# Swapping side chains on a minibinder for a pentapeptide repeat protein

The starting design is a 72-residue helical minibinder that sits against the loops of a pentapeptide repeat-containing protein from Pseudanabaenaceae.

Target sequence: MTEELPSNLILVEQQPARPVRTLQALIKLYADGHRNFSGSDLRGVTVDILDKEVQNLDLHEVILTGSNLKAVILRGSENFKVDLCGADLSNCNLEGADLSKCRIDQCNFSNANLKKANLSGVSCRGSDFIKANVQIINSYSGDFAASNFIE

Starting design: MSVYDELMEAVENVLSRQRSSGRMSESKFRRALSEMRKRVEEIRREAGGLSAKEIRRKVSDALYEVMDEVNQ

A model of the two together, with the target as the first chain:
Amino acid sequence: MTEELPSNLILVEQQPARPVRTLQALIKLYADGHRNFSGSDLRGVTVDILDKEVQNLDLHEVILTGSNLKAVILRGSENFKVDLCGADLSNCNLEGADLSKCRIDQCNFSNANLKKANLSGVSCRGSDFIKANVQIINSYSGDFAASNFIE
Amino acid sequence: MSVYDELMEAVENVLSRQRSSGRMSESKFRRALSEMRKRVEEIRREAGGLSAKEIRRKVSDALYEVMDEVNQ
Repeated sequence: MTEELPSNLILVEQQPARPVRTLQALIKLYADGHRNFSGSDLRGVTVDILDKEVQNLDLHEVILTGSNLKAVILRGSENFKVDLCGADLSNCNLEGADLSKCRIDQCNFSNANLKKANLSGVSCRGSDFIKANVQIINSYSGDFAASNFIE
Repeated sequence: MSVYDELMEAVENVLSRQRSSGRMSESKFRRALSEMRKRVEEIRREAGGLSAKEIRRKVSDALYEVMDEVNQ
């Protein structure tokens, strides 16, 4: 008989959008099993590494389609992992976002505005940048193997 | 306790957790801590007109930079 996909993957594609305005709401709802945060307004949201409760940020396969992420700071490091692998960031405004050293493999950035974004040191294998605006990005030391940048 | 003492304590806590988890060697920890003391003092001297939120941002940015430097 047919082999079932993991249930959370199937449910993610069918979930209604739950837009959020804060990192705390995003993290809480993600931990509760929500994945669809399309249309969120997260402008200037920042991971605060000086917060006693900050740990690695795991948002893999999160759906943020069409969200405003202008100037977000989701900076990763060897010491604090930020995992967005498999995320849908299509049609997002990521202008001036700091995603440096994040794991963003297998992401959908199609039609996203990444102008002036910092993608230095990222792991970004197999990601889709079709029709994305990548003007003035910082990609120093990033790994973009197998990513698609077709204009 | 001043805001800068509180921020330096937060920095020490972050770096101590990195050391105790094995993600940062003792030598890297000591270099990072020493450099952060210098950076926070520089921010304190140059912070005229900055809000507490802006000062915290500057200290956080410095911590990322210092951790990158010691890991190179």

Every structure and binding effect described here is computed, not measured.

Binder helix 3 supplies most of the interface. Its Arg56, Val59 and Ser60 join Ala10 and Val14 of helix 1 around target Leu50, while Leu63 and Tyr64 cover target Ile49. Salt bridges reach target Asp48, Arg75 and Lys101, and several binder residues converge on target Asn79.

Each mutant is built on, and compared with, the incumbent, the best design so far. Residues belong to the binder unless labelled as the target's.

## Around target Asn79, Asp48 and Gln55

The first mutant combines Gln18Tyr and Arg56Asn. Gln18, on helix 1, hydrogen-bonds to target Asn79; Arg56 pairs with target Asp48 and hydrogen-bonds to the backbone of target Leu50. The predicted effect on affinity is severely detrimental. No reliable pose emerges, and either set of lost polar bonds could be responsible.

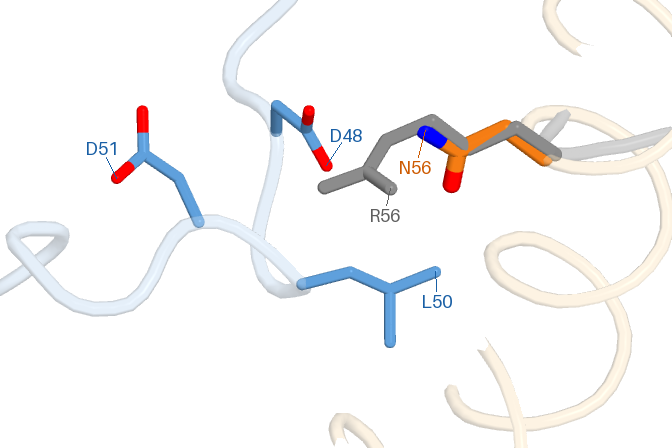
Arg56Asn overlaid on the earlier design's pose near target Asp48, Leu50 and Asp51, with the old side chain gray, the new one orange and target residues blue. The close-ups each come from a single predicted structure, whose polar contacts are dashed; the text counts only contacts that most of the models share.

Ser21Lys changes a helix 1 residue with no lasting target contact. Relative to the incumbent, the modelled interaction is neither stronger nor weaker. The lysine hydrogen-bonds to target Gln55, but such a bond may do little more than replace one to water. Ser21 stays.

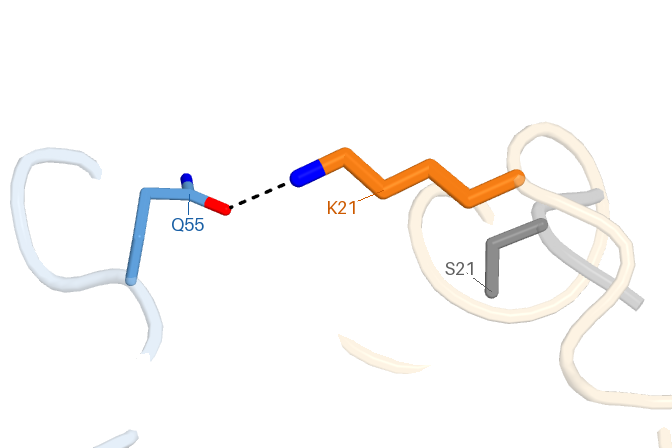
Ser21Lys beside target Gln55.

Gln18Ala removes the amide that bonds to target Asn79, while Arg30Glu reverses a helix 2 charge with no steady target partner. For this mutant, predicted affinity improves, and it becomes the incumbent. Ala18 only grazes target Asn79 and Glu30 stays unengaged, but Arg23 gains a hydrogen bond to that asparagine's backbone and Val14 reaches target Ile49. A smaller residue 18 may let its neighbors settle, although the charge reversal could also contribute.

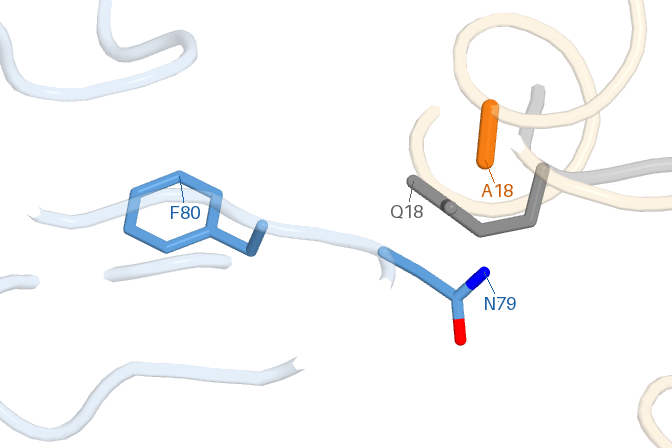
Gln18Ala beside target Asn79 and Phe80.

## Helix 3 against target Ile49, Leu50 and Arg75

Asp61Gln and Tyr64Met come together. Asp61 forms a salt bridge with target Arg75; Tyr64 lies against target Ile49 and Arg75 and hydrogen-bonds to the latter's backbone. With both swaps, the binder is expected to grip far worse. It cannot be placed with confidence, perhaps because two holds on the same arginine change at once.

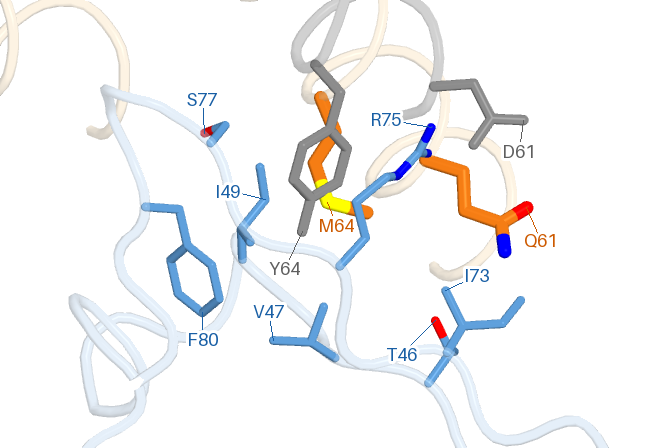
Tyr64Met and Asp61Gln near target Ile49, Arg75, Ser77 and Phe80.

Tyr64Trp alone changes the ring that meets target Ile49 and Arg75. This mutant probably binds far worse, according to the prediction, and has no dependable pose. An aromatic ring is apparently not enough: tryptophan is bulkier and lacks tyrosine's hydroxyl.

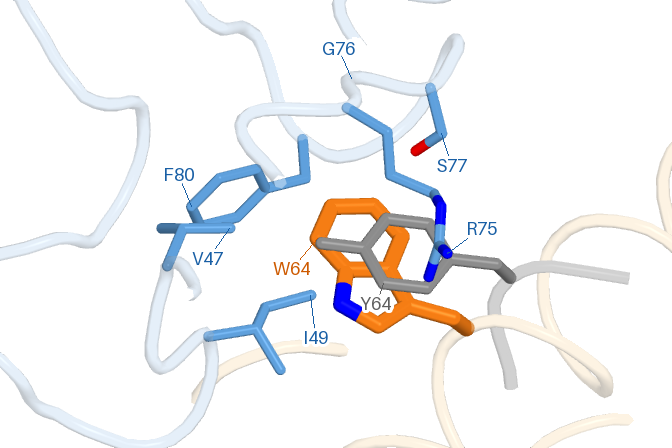
Tyr64Trp among target Ile49, Arg75, Gly76 and Ser77.

Ser60Phe enlarges a small residue resting on target Leu50. The computed effect on affinity is detrimental. Phenylalanine reaches target Thr46, Asp48, Ile49 and Ile73, yet both it and Val59 lose their hold on target Leu50. The ring may be too large to preserve the fit, so touching more residues need not help.

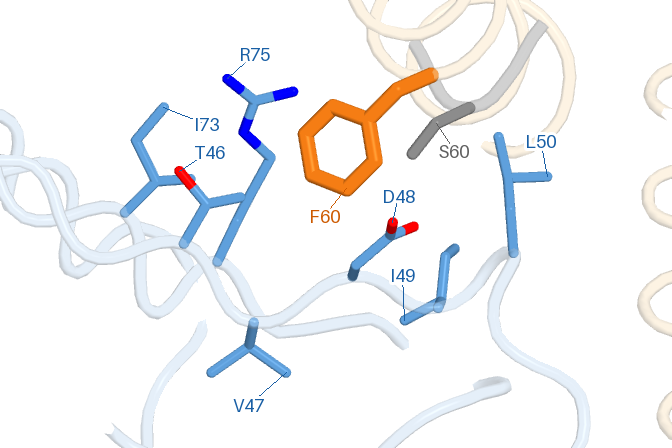
Ser60Phe near target Thr46, Asp48, Ile49, Leu50 and Ile73.

The next mutant carries Val11Leu and Ser60Asp. Val11, on helix 1, only brushes target Leu50, whereas Ser60 sits against it. The pair makes the predicted interaction much weaker than the incumbent's, leaving no trustworthy pose. A carboxylate between that leucine and the acidic target Asp48 is a plausible cause, but Val11Leu may share the blame.

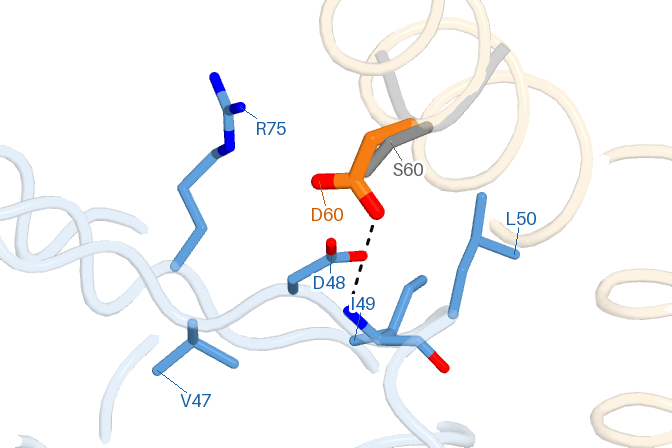
Ser60Asp near target Asp48, Ile49 and Leu50.

## The end of helix 3 and the flanking salt bridges

Val11Ile alters the same marginal contact with target Leu50, and Asn71Phe replaces a residue that touches target Glu78 and hydrogen-bonds to target Asn79. For this mutant, modelled affinity declines. Ile11 remains marginal, and Phe71 meets target Asn79 without a hydrogen bond. Arg23 loses its bonds to that asparagine and Val14 leaves target Ile49, suggesting a disturbance that spreads beyond the swapped residues.

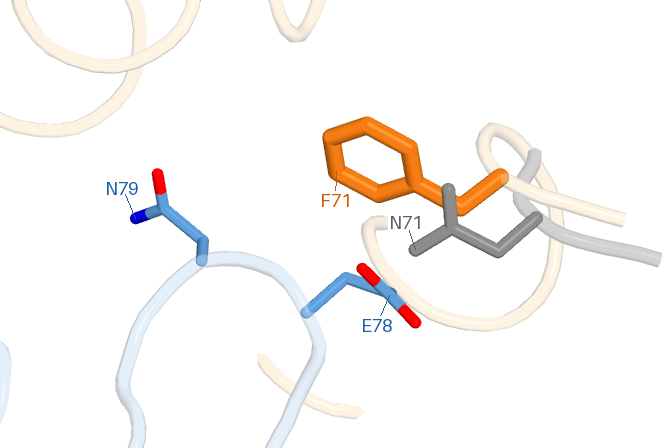
Asn71Phe beside target Glu78 and Asn79.

Val59Glu puts a charge where valine touches target Leu50, while Asn71Tyr puts a ring beside target Glu78 and Asn79. With these swaps, the binder's predicted grip is worse. Glu59 hardly reaches the leucine, though Tyr71 keeps both partners and a hydrogen bond. Leu7 gains target Leu50, and the Val14 and Leu15 backbones bond to target Asn79. However, Arg23 again loses its bonds and Val14 its contact with target Ile49, and these losses may outweigh the gains.

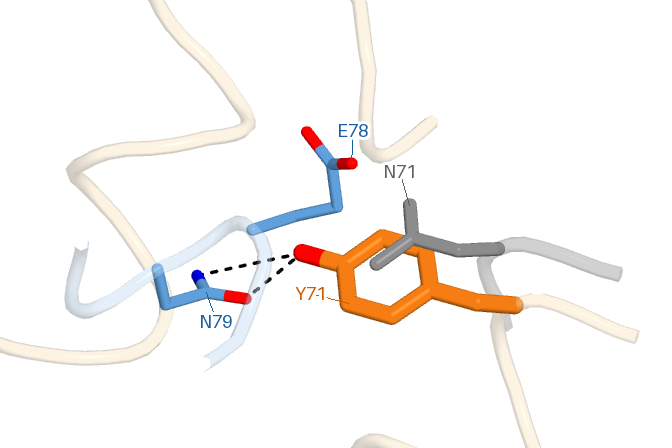
Asn71Tyr beside target Glu78 and Asn79.

Arg56Asn and Asp68Tyr replace the salt-bridge partners of target Asp48 and Lys101, respectively. The mutant is expected to bind far worse. Its placement is uncertain, plausibly because two charge pairs vanish together, and their separate costs are unknown.

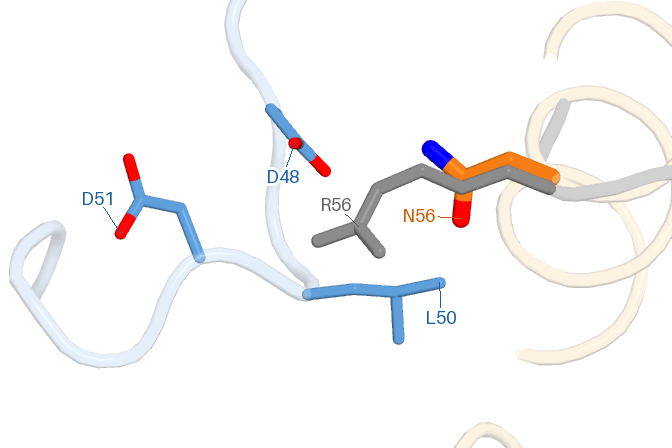
Arg56Asn overlaid on the earlier design's pose near target Asp48, Leu50 and Asp51.

## Between target Ile49 and the Asn79 loop

Arg23Lys accompanies Met67Leu. Arg23, in the loop after helix 1, bonds to target Asn79 through its own backbone and also bonds to that residue's backbone; Met67 leans on the same asparagine. The predicted effect on affinity is unfavorable. Lys23 keeps only the first bond, and Leu67 shifts to target Phe80. Val14 and Ala18 also meet that ring, and Tyr64 adds target Ser77, but these contacts seem not to repay a looser hold on the asparagine.

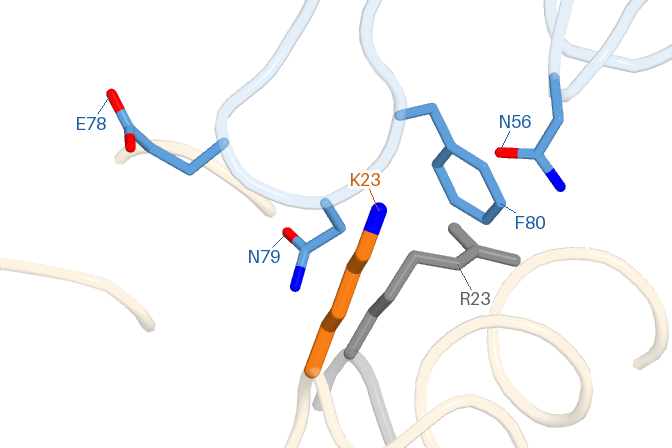
Arg23Lys near target Asn56, Glu78, Asn79 and Phe80.

Val14Leu lengthens a side chain touching target Ile49 and Leu50. Relative to the incumbent, the computed interaction is about as strong, and valine stays. Leu14 retains only target Ile49, and the bridge from Asp61 to target Arg75 disappears. The contacts do not explain why this costs so little.

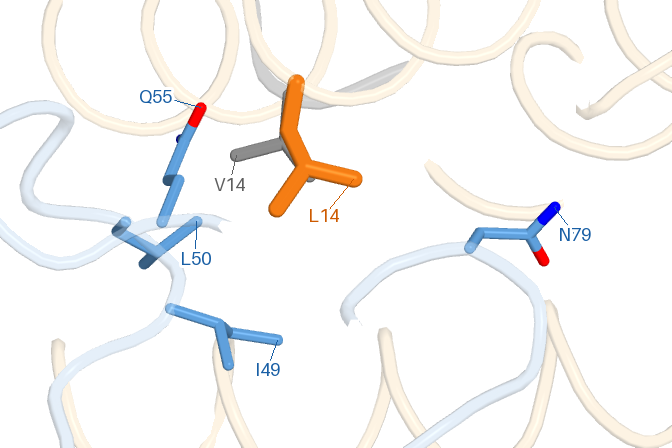
Val14Leu near target Ile49, Leu50, Gln55 and Asn79.

Tyr64Gln trades the ring lying on target Ile49 and Arg75 for a flexible amide. Predicted affinity declines steeply for this mutant, and no clear pose is found. Glutamine can hydrogen-bond, but presumably lacks the ring's reach and packing surface.

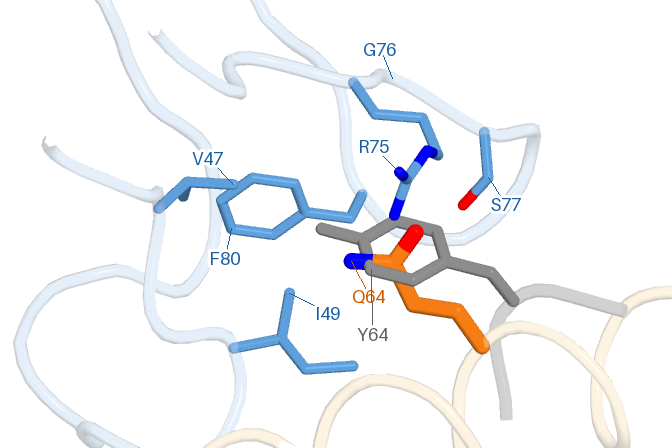
Tyr64Gln among target Ile49, Arg75, Ser77 and Phe80.

Met67Lys introduces a charge where methionine rests against target Asn79. With it, the modelled binder grips far worse and has no convincing placement. The two side chains are similarly slender, so the cost of partly burying a charge is a likely reason.

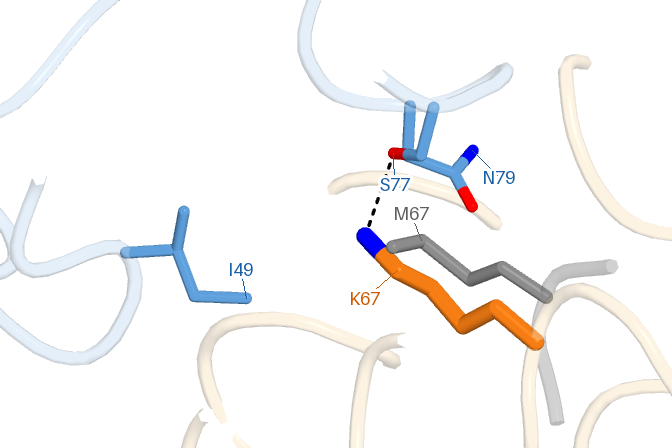
Met67Lys near target Ile49, Ser77 and Asn79.

Tyr64Met removes the ring from target Ile49 and Arg75, and Asp68Glu lengthens the acid paired with target Lys101. The prediction is that this mutant binds far worse. No reliable contacts can be read, but since glutamate keeps its charge, the earlier single swaps point toward the missing tyrosine.

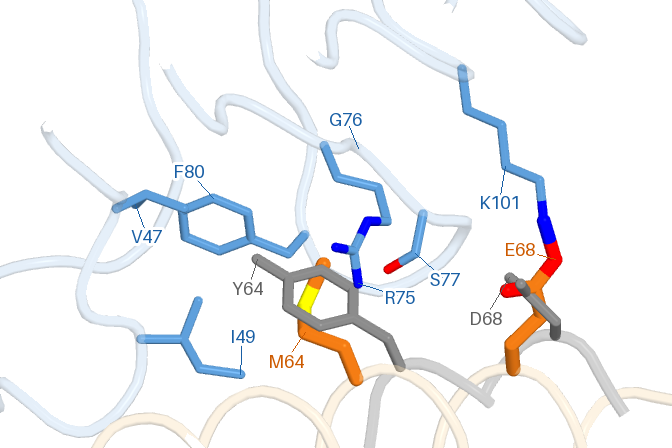
Tyr64Met and Asp68Glu near target Ile49, Arg75, Ser77 and Lys101.

## The hydrophobic patch and its rim

Arg17Asn is paired with Ser60Ile. Arg17, on helix 1, only skims target Ile49, Asp51, Lys52, Val54 and Gln55, while Ser60 touches target Leu50. The predicted effect on affinity is beneficial, and both swaps enter the incumbent. Asn17 hydrogen-bonds to target Gln55, and Ile60 spans target Asp48, Ile49 and Leu50. Tyr64 gains target Ser77, although Val14 loses target Ile49 and Val59 loses target Leu50. Unlike phenylalanine, isoleucine adds nonpolar surface while staying on the leucine, which may help, but neither swap can be credited alone.

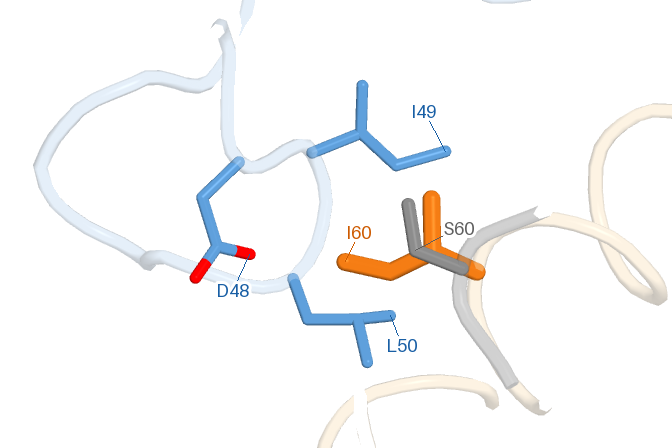
Ser60Ile against target Asp48, Ile49 and Leu50.

Asn17Lys changes the new partner of target Gln55, and Tyr64Ile replaces the ring now touching target Ile49, Arg75 and Ser77. Together they make the computed interaction much weaker than the incumbent's. Lys17 preserves its hydrogen bond, whereas Ile64 reaches only target Ile49. Losing the tyrosine's other packing and its hydrogen bond is the likelier cause.

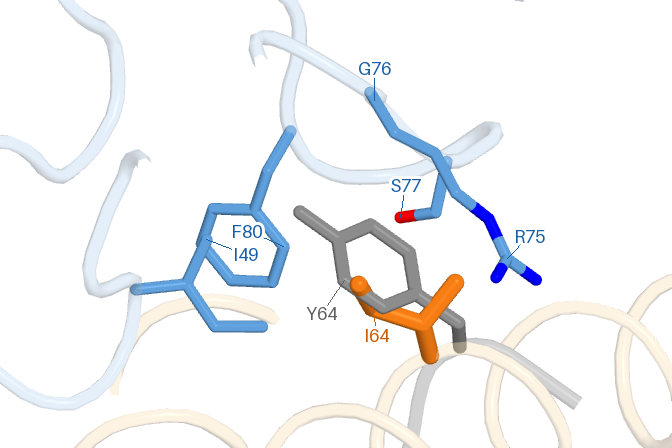
Tyr64Ile among target Ile49, Arg75, Gly76, Ser77 and Phe80.

Arg23Leu replaces the loop residue that bonds to target Asn79 and now also touches target Lys81. For this mutant, predicted affinity improves, and the swap is kept. Leu23 gives up the bond to the target's backbone but retains the one from its own, and nestles against target Asn79. Ala18 closes on that asparagine too, and Val14 regains target Ile49, while Ile60 leaves target Asp48. Snugger packing may explain the gain, along with removing a positive charge near target Lys81.

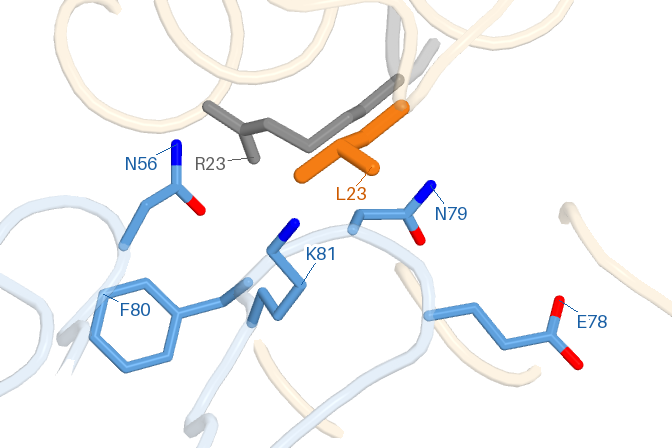
Arg23Leu near target Asn56, Glu78, Asn79, Phe80 and Lys81.

## The whole interface

The best design carries Arg17Asn, Gln18Ala, Arg23Leu, Arg30Glu and Ser60Ile. It has a confidently modelled interface and is predicted to bind far better than the start.

Final design: MSVYDELMEAVENVLSNARSSGLMSESKFERALSEMRKRVEEIRREAGGLSAKEIRRKVIDALYEVMDEVNQ

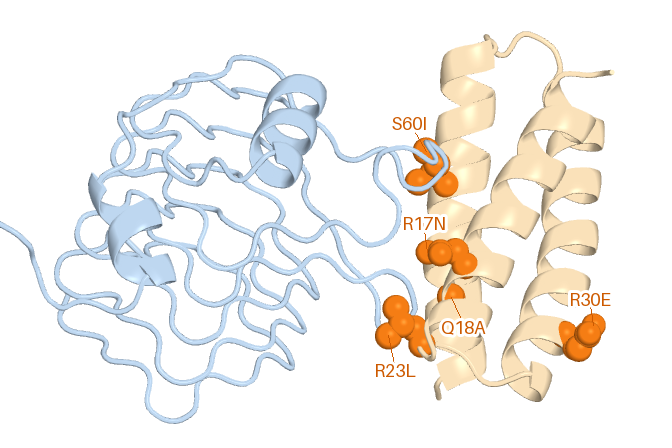
The final complex, with the target pale blue, the binder pale orange and side chains that differ from the start as orange spheres.

The predictions favor nonpolar cover for target Ile49 and Leu50, supplied by Ala10, Val14, Ile60 and Leu63. Position 60 appears to suit a medium-sized hydrophobic side chain over a ring or an acid. The clearest preference is for Tyr64, which combines packing with a hydrogen bond to the backbone of target Arg75; every mutant replacing it fares far worse.

Around target Asn79, the favored arrangement is a small residue at 18, leucine at 23, methionine at 67 and asparagine at 71. At the edges, Asn17 bonds to target Gln55, and Arg56, Asp61 and Asp68 complement target Asp48, Arg75 and Lys101. The predictions discourage lysine at 67 and, on the weaker evidence of paired swaps, rings at 71, an acid at 59 and neutralizing the salt-bridge residues.